# Shaping a nanobody against an antibiotic biosynthesis monooxygenase

The target is an antibiotic biosynthesis monooxygenase from Rhizobiaceae, or possibly one domain of it.

Target sequence: MNVMTLTKSRTSIFRVDRMTCPADHRLALEDRLAIIHGYFETLPGCLYNKVAIADGGETVHLVTIVEWESQKALADAKAKVAEFYGAIDFDPKAFMAERGIVAEFGTYAGLAI

Starting nanobody: EVQLVESGGGLVQAGDSLRLSCTASGRTGDIYATAWFRQAPGKEREFVSVIKVSTGKTDYADSVRGRFSISADSAKNTVYLQMNSLKPEDTAVYYCAVFLLGRGGSSRRGSGGIHWGQGTQVTVSS

This is the structural model for those sequences.
């Protein structure tokens, strides 16, 4: 008799960040997101990682969606990302403030639906 | 548009030194920083060292600080990792990575982001 064991609550965690960016700073933001989200791909527990954009004339709107397999994976990733930012001399708060980029950060628990 | 060639890996004994090289070609003018990462069997990829091109500023993971030294030869588009006092726990595949930024605010659509080399094996026997 073969028993297929379905393991786990899917307690994955989503980080969904929304950014409003002046159009003339779009390429600079995209370059930075490419580095940062490229780094996420190397971290344990990164299950989904996408960046999307909606053009809005003088401003653009971006959303980043990253799924982590667990709260522990997210917490570990946060620590490694902070270390990474320091190592490459990147200050995301200053970068955004200097360019008029506004971000709303969100953390969501995955639902099994 | 950016190509990376790592070299210098090999099998050595504990206490030995090795020097890794990472040579970039193509869009090298857009490189902001070059870093080394490593991945041991069964472990996650981890940061080793970085050098920022414009300032020469360097940083190191705590596990290698004082033993490893990163440097650049901009004329050759080459970054070196000097690894001294090697330990068995330094055994890993070492990856070169370059961080590309477009020319900030440029209309040119850049291929910004992080670009990885193929890796070079370093094995340290006791």
């Amino acid at each position: 008799m073969n028993v297929m064991t379905l393991t786990k609550s899917r307690t994955s965690i989503f980080r969904v960040d929304r950014m409003t960016c002046p159009a003339d700073h779009r390429l600079a933001l995209e370059d930075r997101l490419a580095i940062i989200h490229g780094y996420f791909e190397t971290l344990p527990g990164c299950l989904y990682n996408k960046v999307a954009i909606a053009d809005g004339g003088e401003t653009v709107h971006l959303v980043t969606i990253v799924e982590w397999e667990s709260q522990k994976a997210l917490a570990d990733a946060k620590a490694k990302v902070a270390e990474f930012y320091g190592a490459i001399d990147f200050d995301p708060k200053a970068f955004m403030a200097e360019r008029g980029i506004v971000a709303e950060f969100g953390t969501y628990a995955g639902l099994a639906i | 548009e950016v190509q990376l060639v790592e070299s210098g890996g090999g099998l050595v004994q504990a206490g030995d030194s090795l020097r890794l090289s990472c040579t970039a070609s193509g869009r090298t003018g857009d490189i902001y920083a070059t870093a080394w990462f490593r991945q041991a069997p069964g472990k996650e990829r981890e940061f080793v060292s970085v050098i920022k091109v414009s300032t020469g500023k360097t940083d190191y993971a705590d596990s290698v600080r004082g033993r490893f030294s990163i440097s650049a030869d901009s004329a050759k588009n080459t970054v070196y990792l000097q690894m001294n006092s090697l330990k068995p726990e330094d055994t890993a595949v070492y990856y070169c990575a370059v961080f590309l930024l477009g020319r900030g605010g440029s209309s040119r659509r850049g291929s910004g982001g992080i670009h990885w080399g193929q890796g070079t094996q370093v094995t340290v026997s006791s």

The site is largely helical. Target I35, Y39, F84 and I88 offer hydrophobic surface, while target D31 and D89 contribute negative charge. Numbering is sequential along each chain, and mutations always name binder residues. All structures and outcomes here are computed rather than measured.

## 1. L101V + S107D + R109Y

In CDR3, L101 rests against target D31, R32 and I35, S107 has no lasting contact, and R109 grazes target L27. The predicted binding verdict is steady, so the starting design remains the current lead.

The shorter valine reaches only target D31, while binder Y32 picks up target R32, perhaps compensating.

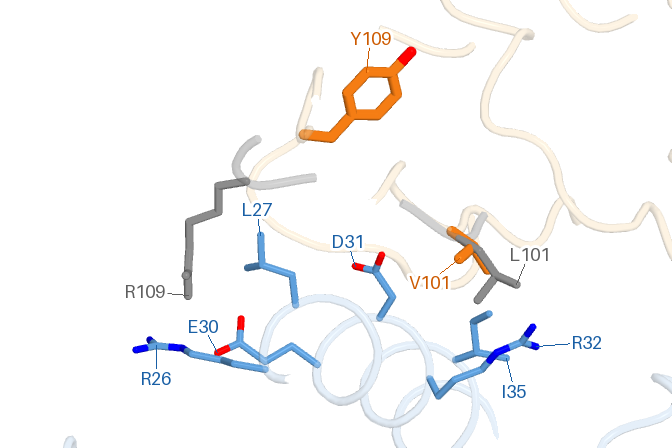
L101V and R109Y near target L27, D31, R32 and I35, with old side chains gray, new ones orange and target residues blue. Only one of the repeated predictions is pictured each time, with dashes for its possible hydrogen bonds; the text follows the consensus of the predictions, so the two can differ.

## 2. K57H + G102P

K57 in CDR2 forms a salt bridge with target D89, and the backbone of G102 in CDR3 hydrogen-bonds to target D31. Built from the current lead, this mutant is modelled as the stronger binder, and both mutations carry forward.

The pose shifts. Proline packs against target D31 and A34, while histidine only brushes target A87 and D89. Binder F99 trades target I88 for Y39, and binder F37 gains target T42. Proline may help by stiffening the loop, though neither mutation is tested alone.

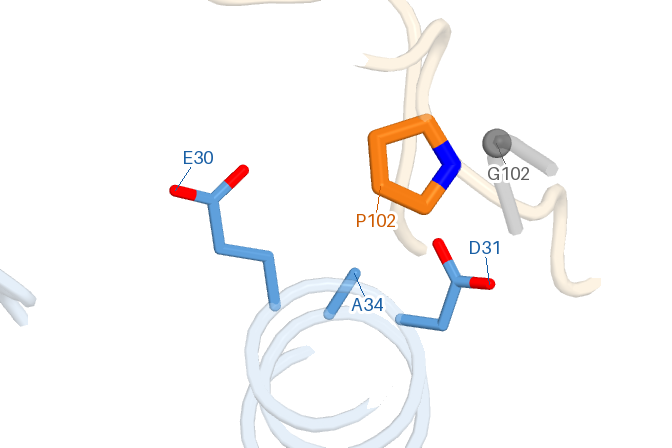
G102P near target D31 and A34, with the old binder overlaid on the new pose.

## 3. Y32K + L101F + G105L

Y32 in CDR1 lies against target R32, I35 and I88, hydrogen-bonding to R32 and the I88 backbone. In CDR3, L101 contacts target D31 and I35, and G105 skims target L27. With these mutations, the binder is expected to grip far more loosely than the current lead.

No reliable pose emerges. Lysine may sit poorly beside an arginine and two isoleucines, but the other mutations could also contribute.

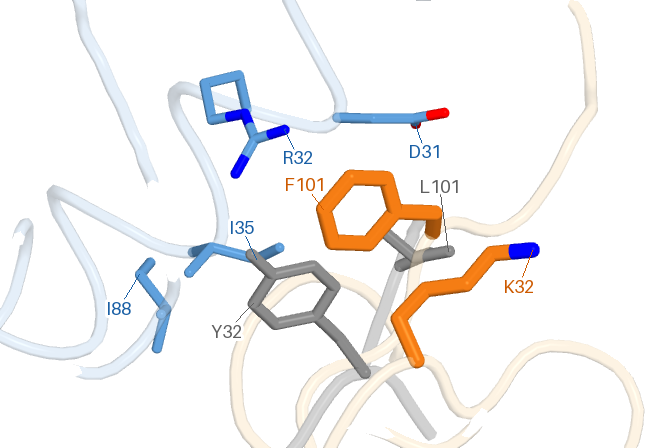
Y32K and L101F near target D31, R32, I35 and I88.

## 4. Y32Q + K52R

Binder Y32 and K52, in CDR2, both press against target I88 and hydrogen-bond to its backbone. The pair is predicted to reduce affinity sharply relative to the current lead.

The new contacts are uncertain. Glutamine gives up aromatic surface, and arginine's broad tip may not fit where lysine's does.

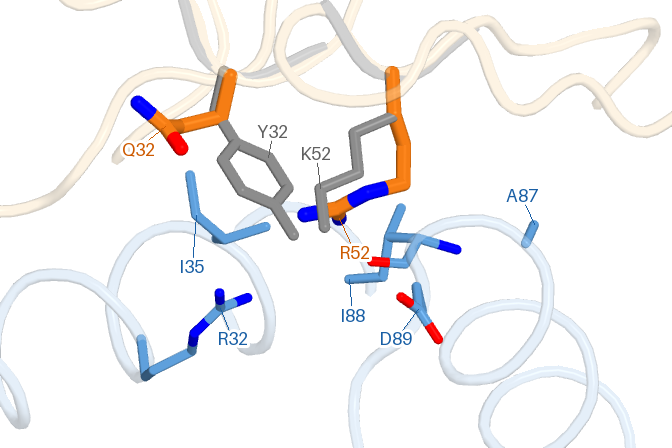
Y32Q and K52R overlaid on the earlier pose, near target R32, I88 and D89.

## 5. K52G + F99V

Binder K52 holds target I88, while F99 in CDR3 covers target I35, Y39 and F84. The computed verdict is much worse binding than the current lead's.

The mutant cannot be placed with confidence. Both mutations remove bulk, plausibly leaving the hydrophobic patch poorly covered.

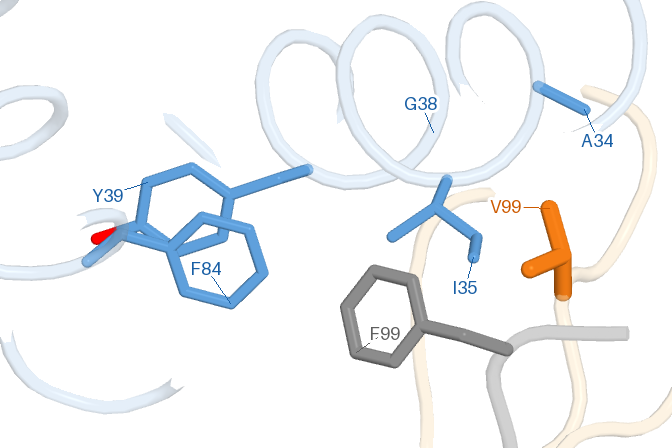
F99V near target I35, Y39 and F84.

## 6. Y32F + P102A

Binder Y32 hydrogen-bonds to target R32 and I88, and binder P102 sits against target D31 and A34. This variant of the current lead is modelled as a far weaker binder.

No dependable pose is found. A hydroxyl and the proline ring disappear together, so this mutant cannot tell us which loss matters.

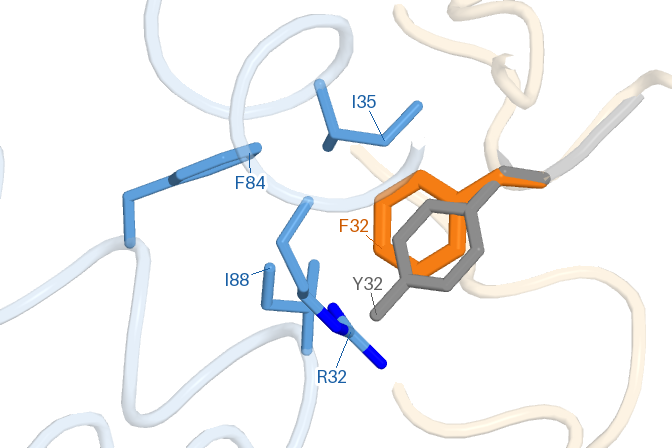
Y32F overlaid on the earlier pose, near target R32, I35 and I88.

## 7. H57M + I114Y

Binder H57 lightly touches target A87 and D89, and I114 in CDR3 lies over target G38. Once both change, the predicted grip is much looser than the current lead's.

The binding geometry is unresolved. Glycine allows a close approach to a helix, and tyrosine may be too large there, although methionine could share the blame.

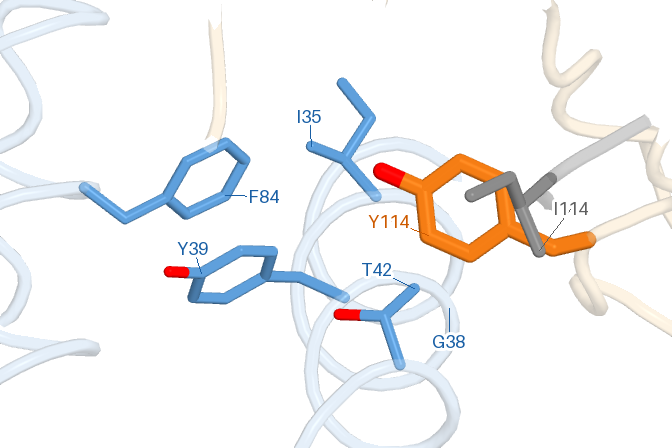
I114Y near target G38, Y39 and T42.

## 8. P102A + G113F

Binder P102 contacts target D31 and A34, and G113 in CDR3 just reaches the same alanine. Compared with the current lead, these mutations are predicted to cut affinity greatly.

There is no trustworthy pose. A second loss involving P102A suggests that proline matters, but phenylalanine might also crowd the helix.

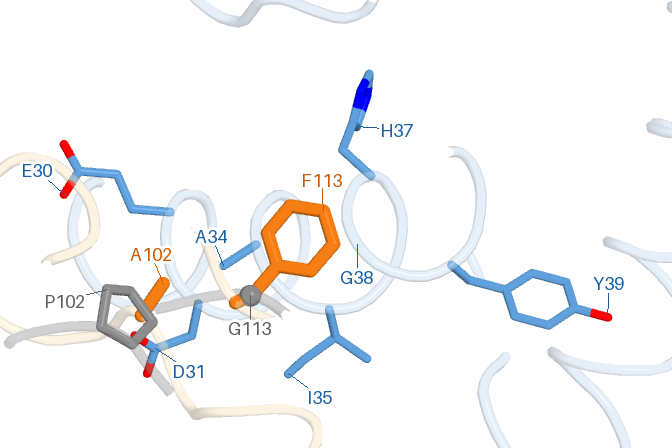
P102A and G113F overlaid on the earlier pose, near target D31, A34 and G38.

## 9. I31K + H57R

I31 in CDR1 has no persistent contact, and binder H57 skirts target A87 and D89. Predicted binding is greatly worsened against the current lead.

Arginine could in principle pair with target D89, but no reliable contacts emerge to explain the result.

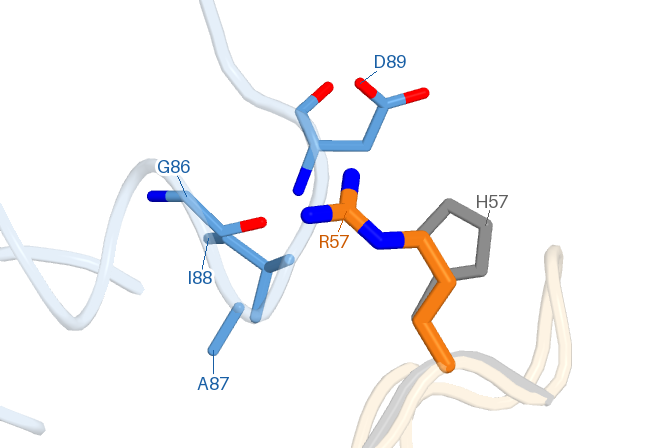
H57R overlaid on the earlier pose, near target A87 and D89.

## 10. T28I + H57R

T28 in CDR1 makes no regular contact, while binder H57 grazes target A87 and D89. The mutant is computed to be a much weaker binder than the current lead.

Its placement is again uncertain. H57R, shared with the previous mutant, is the likelier cause.

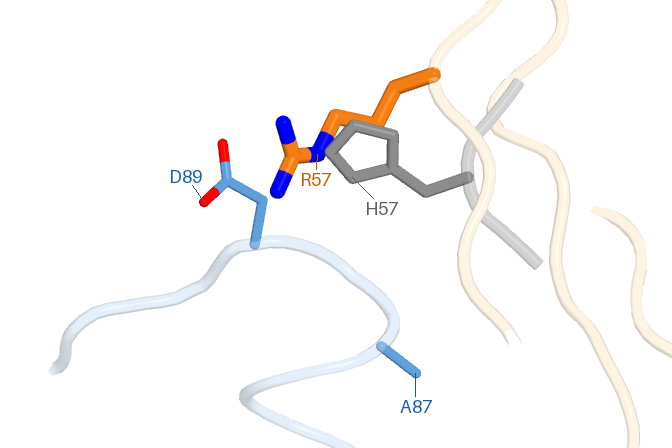
H57R near target A87 and D89.

## 11. D59H + R103H + S107N

D59 in CDR2 rests on target A87, while R103 and S107 in CDR3 have no stable partners. With all three changed, the binder is expected to grip more tightly, and it becomes the current lead.

Binder H59 contacts target E83 and A87. Binder H103 packs against target L27 and D31, hydrogen-bonds to E30, and bonds to D31 through its backbone, as binder G104 now does. Target D89 gains a salt bridge from binder K52 and a hydrogen bond from binder H57. A compact polar ring may suit the helix, and removing an acid near target E83 may ease repulsion.

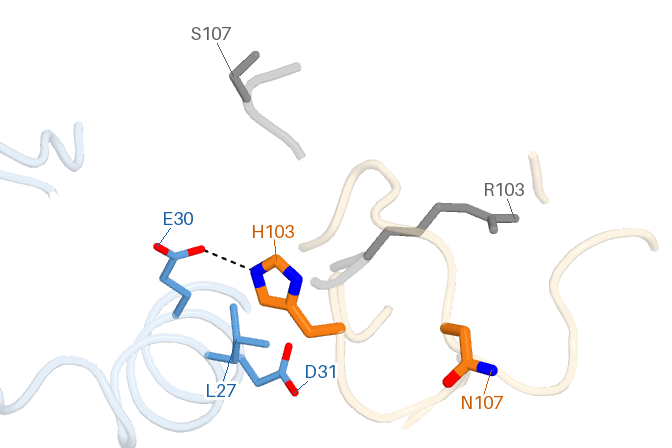
R103H and S107N near target L27, E30 and D31.

## 12. H57R + H103R

Binder H57 hydrogen-bonds to target D89, and binder H103 engages target L27, E30 and D31. The two arginines are predicted to reduce affinity relative to the current lead.

They form salt bridges with target D89 and D31 respectively. However, the histidine contacts disappear, along with binder K52's salt bridge and binder G104's hydrogen bond. New charge pairs apparently do not repay the network they displace.

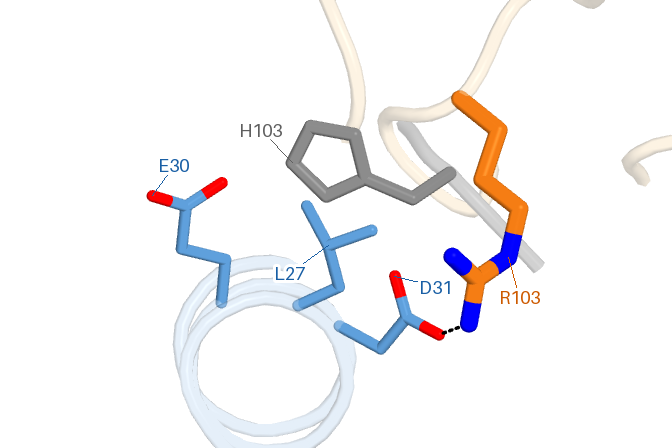
H103R near target L27, E30 and D31.

## 13. Y32F + R109Q

Binder Y32 contacts target I35 and I88, with hydrogen bonds to R32 and the I88 backbone. Binder R109 brushes target E30. The predicted verdict is improved binding, and this mutant becomes the current lead.

Phenylalanine packs against target R32, I35 and I88, while glutamine has no lasting contact. The hydroxyl seems dispensable here, which casts more suspicion on P102A in mutant 6. Either new mutation could supply the gain.

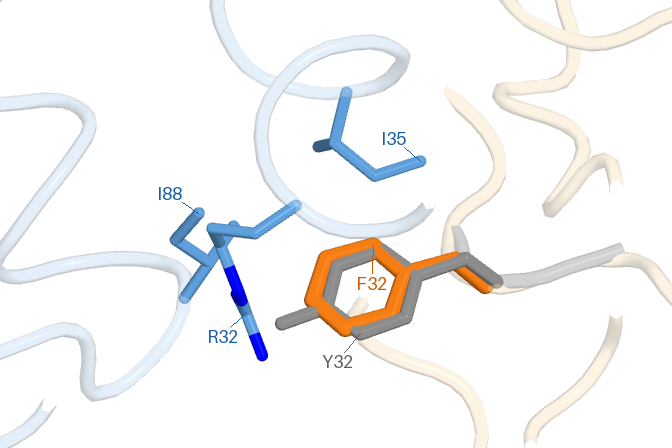
Y32F near target R32, I35 and I88.

## 14. H59D + H103R

Binder H59 touches target A87, and binder H103 holds target L27, E30 and D31. Restoring the starting residues gives a far weaker predicted binder than the current lead.

No convincing pose remains. Since binder N107 is retained, one or both histidines probably account for the gain in mutant 11.

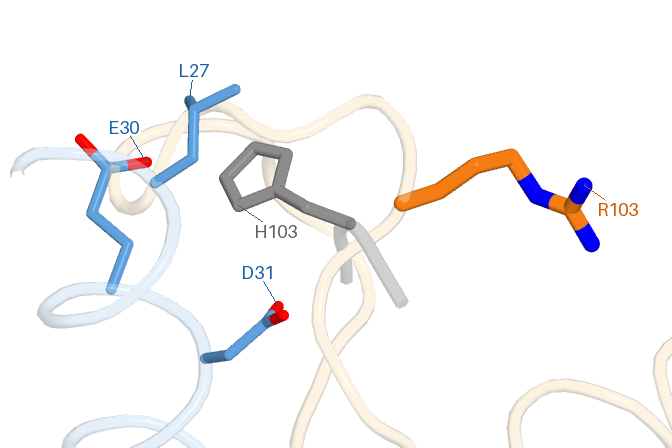
H103R overlaid on the earlier pose, near target L27, E30 and D31.

## 15. P102E + S106V

In CDR3, P102 lies against target D31 and A34, and S106 skims target L27. After these mutations, the modelled grip is far looser than the current lead's.

The pose is uncertain. Glutamate would free the backbone and put an acid near target D31, both plausible costs.

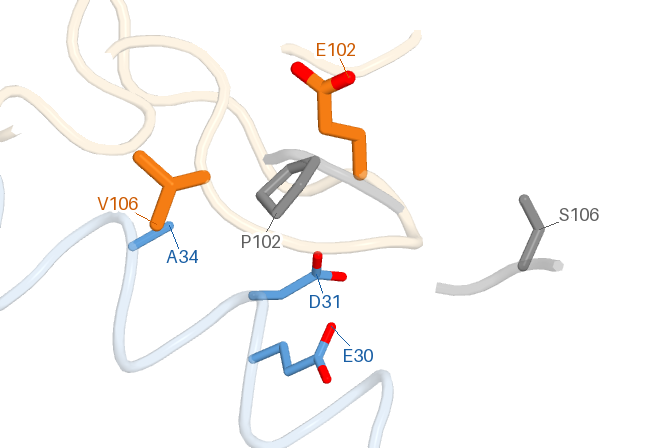
P102E and S106V near target E30, D31 and A34.

## 16. H57F + G105E

Binder H57 hydrogen-bonds to target D89, as the binder G105 backbone does to target D31. The pair is predicted to lower affinity steeply from the current lead's.

Phenylalanine merely rests against target D89, and glutamate has no stable contact. Binder K52 loses its salt bridge and its packing with target I88, while binder D62 approaches the like-charged target E83. Lost polar bonds and repulsion probably both contribute.

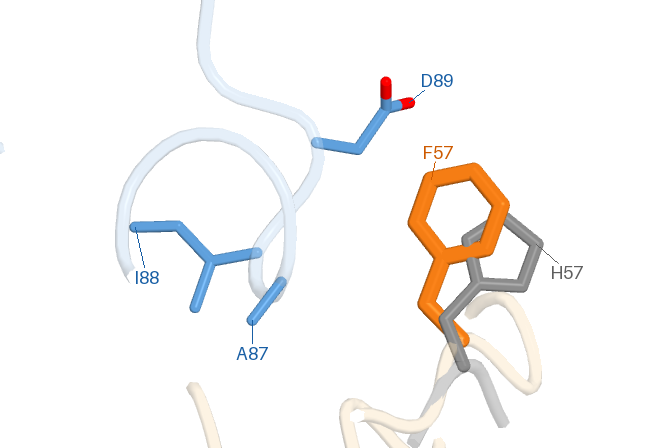
H57F near target A87, I88 and D89.

## 17. K52Y + S106H

Binder K52 holds target I88 and pairs with D89, while binder S106 grazes target L27. The computed verdict against the current lead is much worse binding.

No pose is well supported. Tyrosine cannot make lysine's salt bridge, which may explain part of the loss.

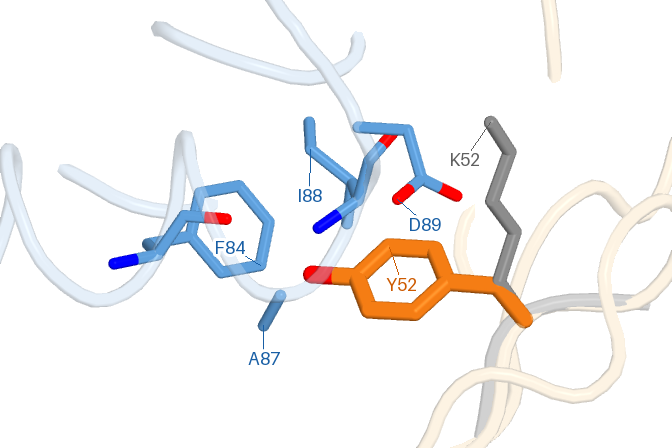
K52Y overlaid on the earlier pose, near target I88 and D89.

## 18. N107H + G113D

Binder N107 and G113 make glancing contact with target L27 and A34 respectively. Built from the current lead, this mutant is modelled as much the weaker binder.

It has no reliable pose, and such faint contacts do not explain the loss. The loop's shape may depend on glycine.

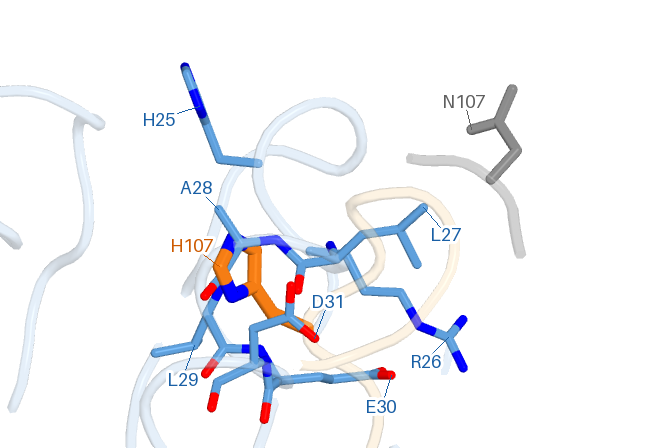
N107H overlaid on the earlier pose, near target R26, L27 and E30.

## 19. F32Y + H103K + G112V

Binder F32 covers target R32, I35 and I88. In CDR3, H103 engages target L27, E30 and D31, and G112 brushes target A34. The mutant is expected to grip far more loosely than the current lead.

Its contacts are unresolved. Lysine may be a poor substitute for the histidine ring, but the three effects cannot be separated.

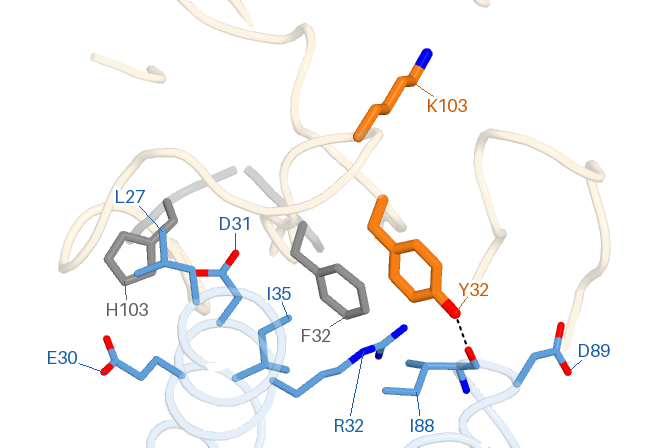
F32Y and H103K near target E30, D31, R32 and I88.

## What the target wants

The best design is mutant 13, carrying Y32F + K57H + D59H + G102P + R103H + S107N + R109Q. Its interface is confidently modelled, and its predicted binding is far better than the starting design's.

Final sequence: EVQLVESGGGLVQAGDSLRLSCTASGRTGDIFATAWFRQAPGKEREFVSVIKVSTGHTHYADSVRGRFSISADSAKNTVYLQMNSLKPEDTAVYYCAVFLLPHGGSNRQGSGGIHWGQGTQVTVSS

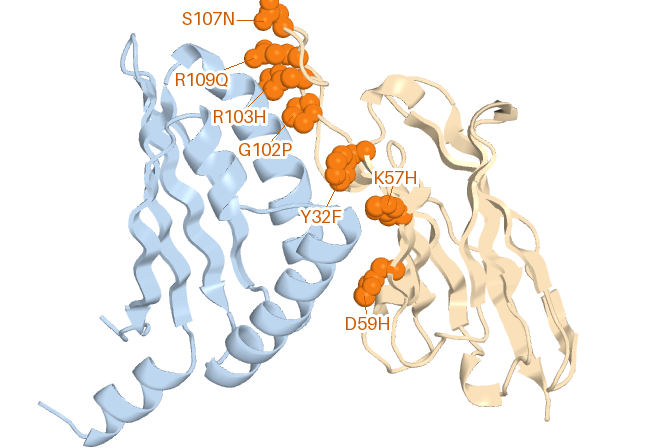
The final complex, with the target pale blue, the binder pale orange and the mutated side chains as orange spheres.

The predictions favor aromatic rings at binder positions 32 and 99, together covering target I35, Y39, F84 and I88. Binder I114 lies over target G38, and framework F37 and W116 meet target T42.

Around target E30 and D31, they favor proline at binder 102 and histidine at 103, followed by glycines whose backbones bond to the aspartate. Around target A87 and D89, they favor lysine at binder 52 and histidines at 57 and 59.

They disfavor arginine at binder 52, 57 or 103 despite the nearby acids, acidic residues at 59, 102 or 105, and added bulk at 112 to 114. Because every mutant combines changes, these preferences remain inferences.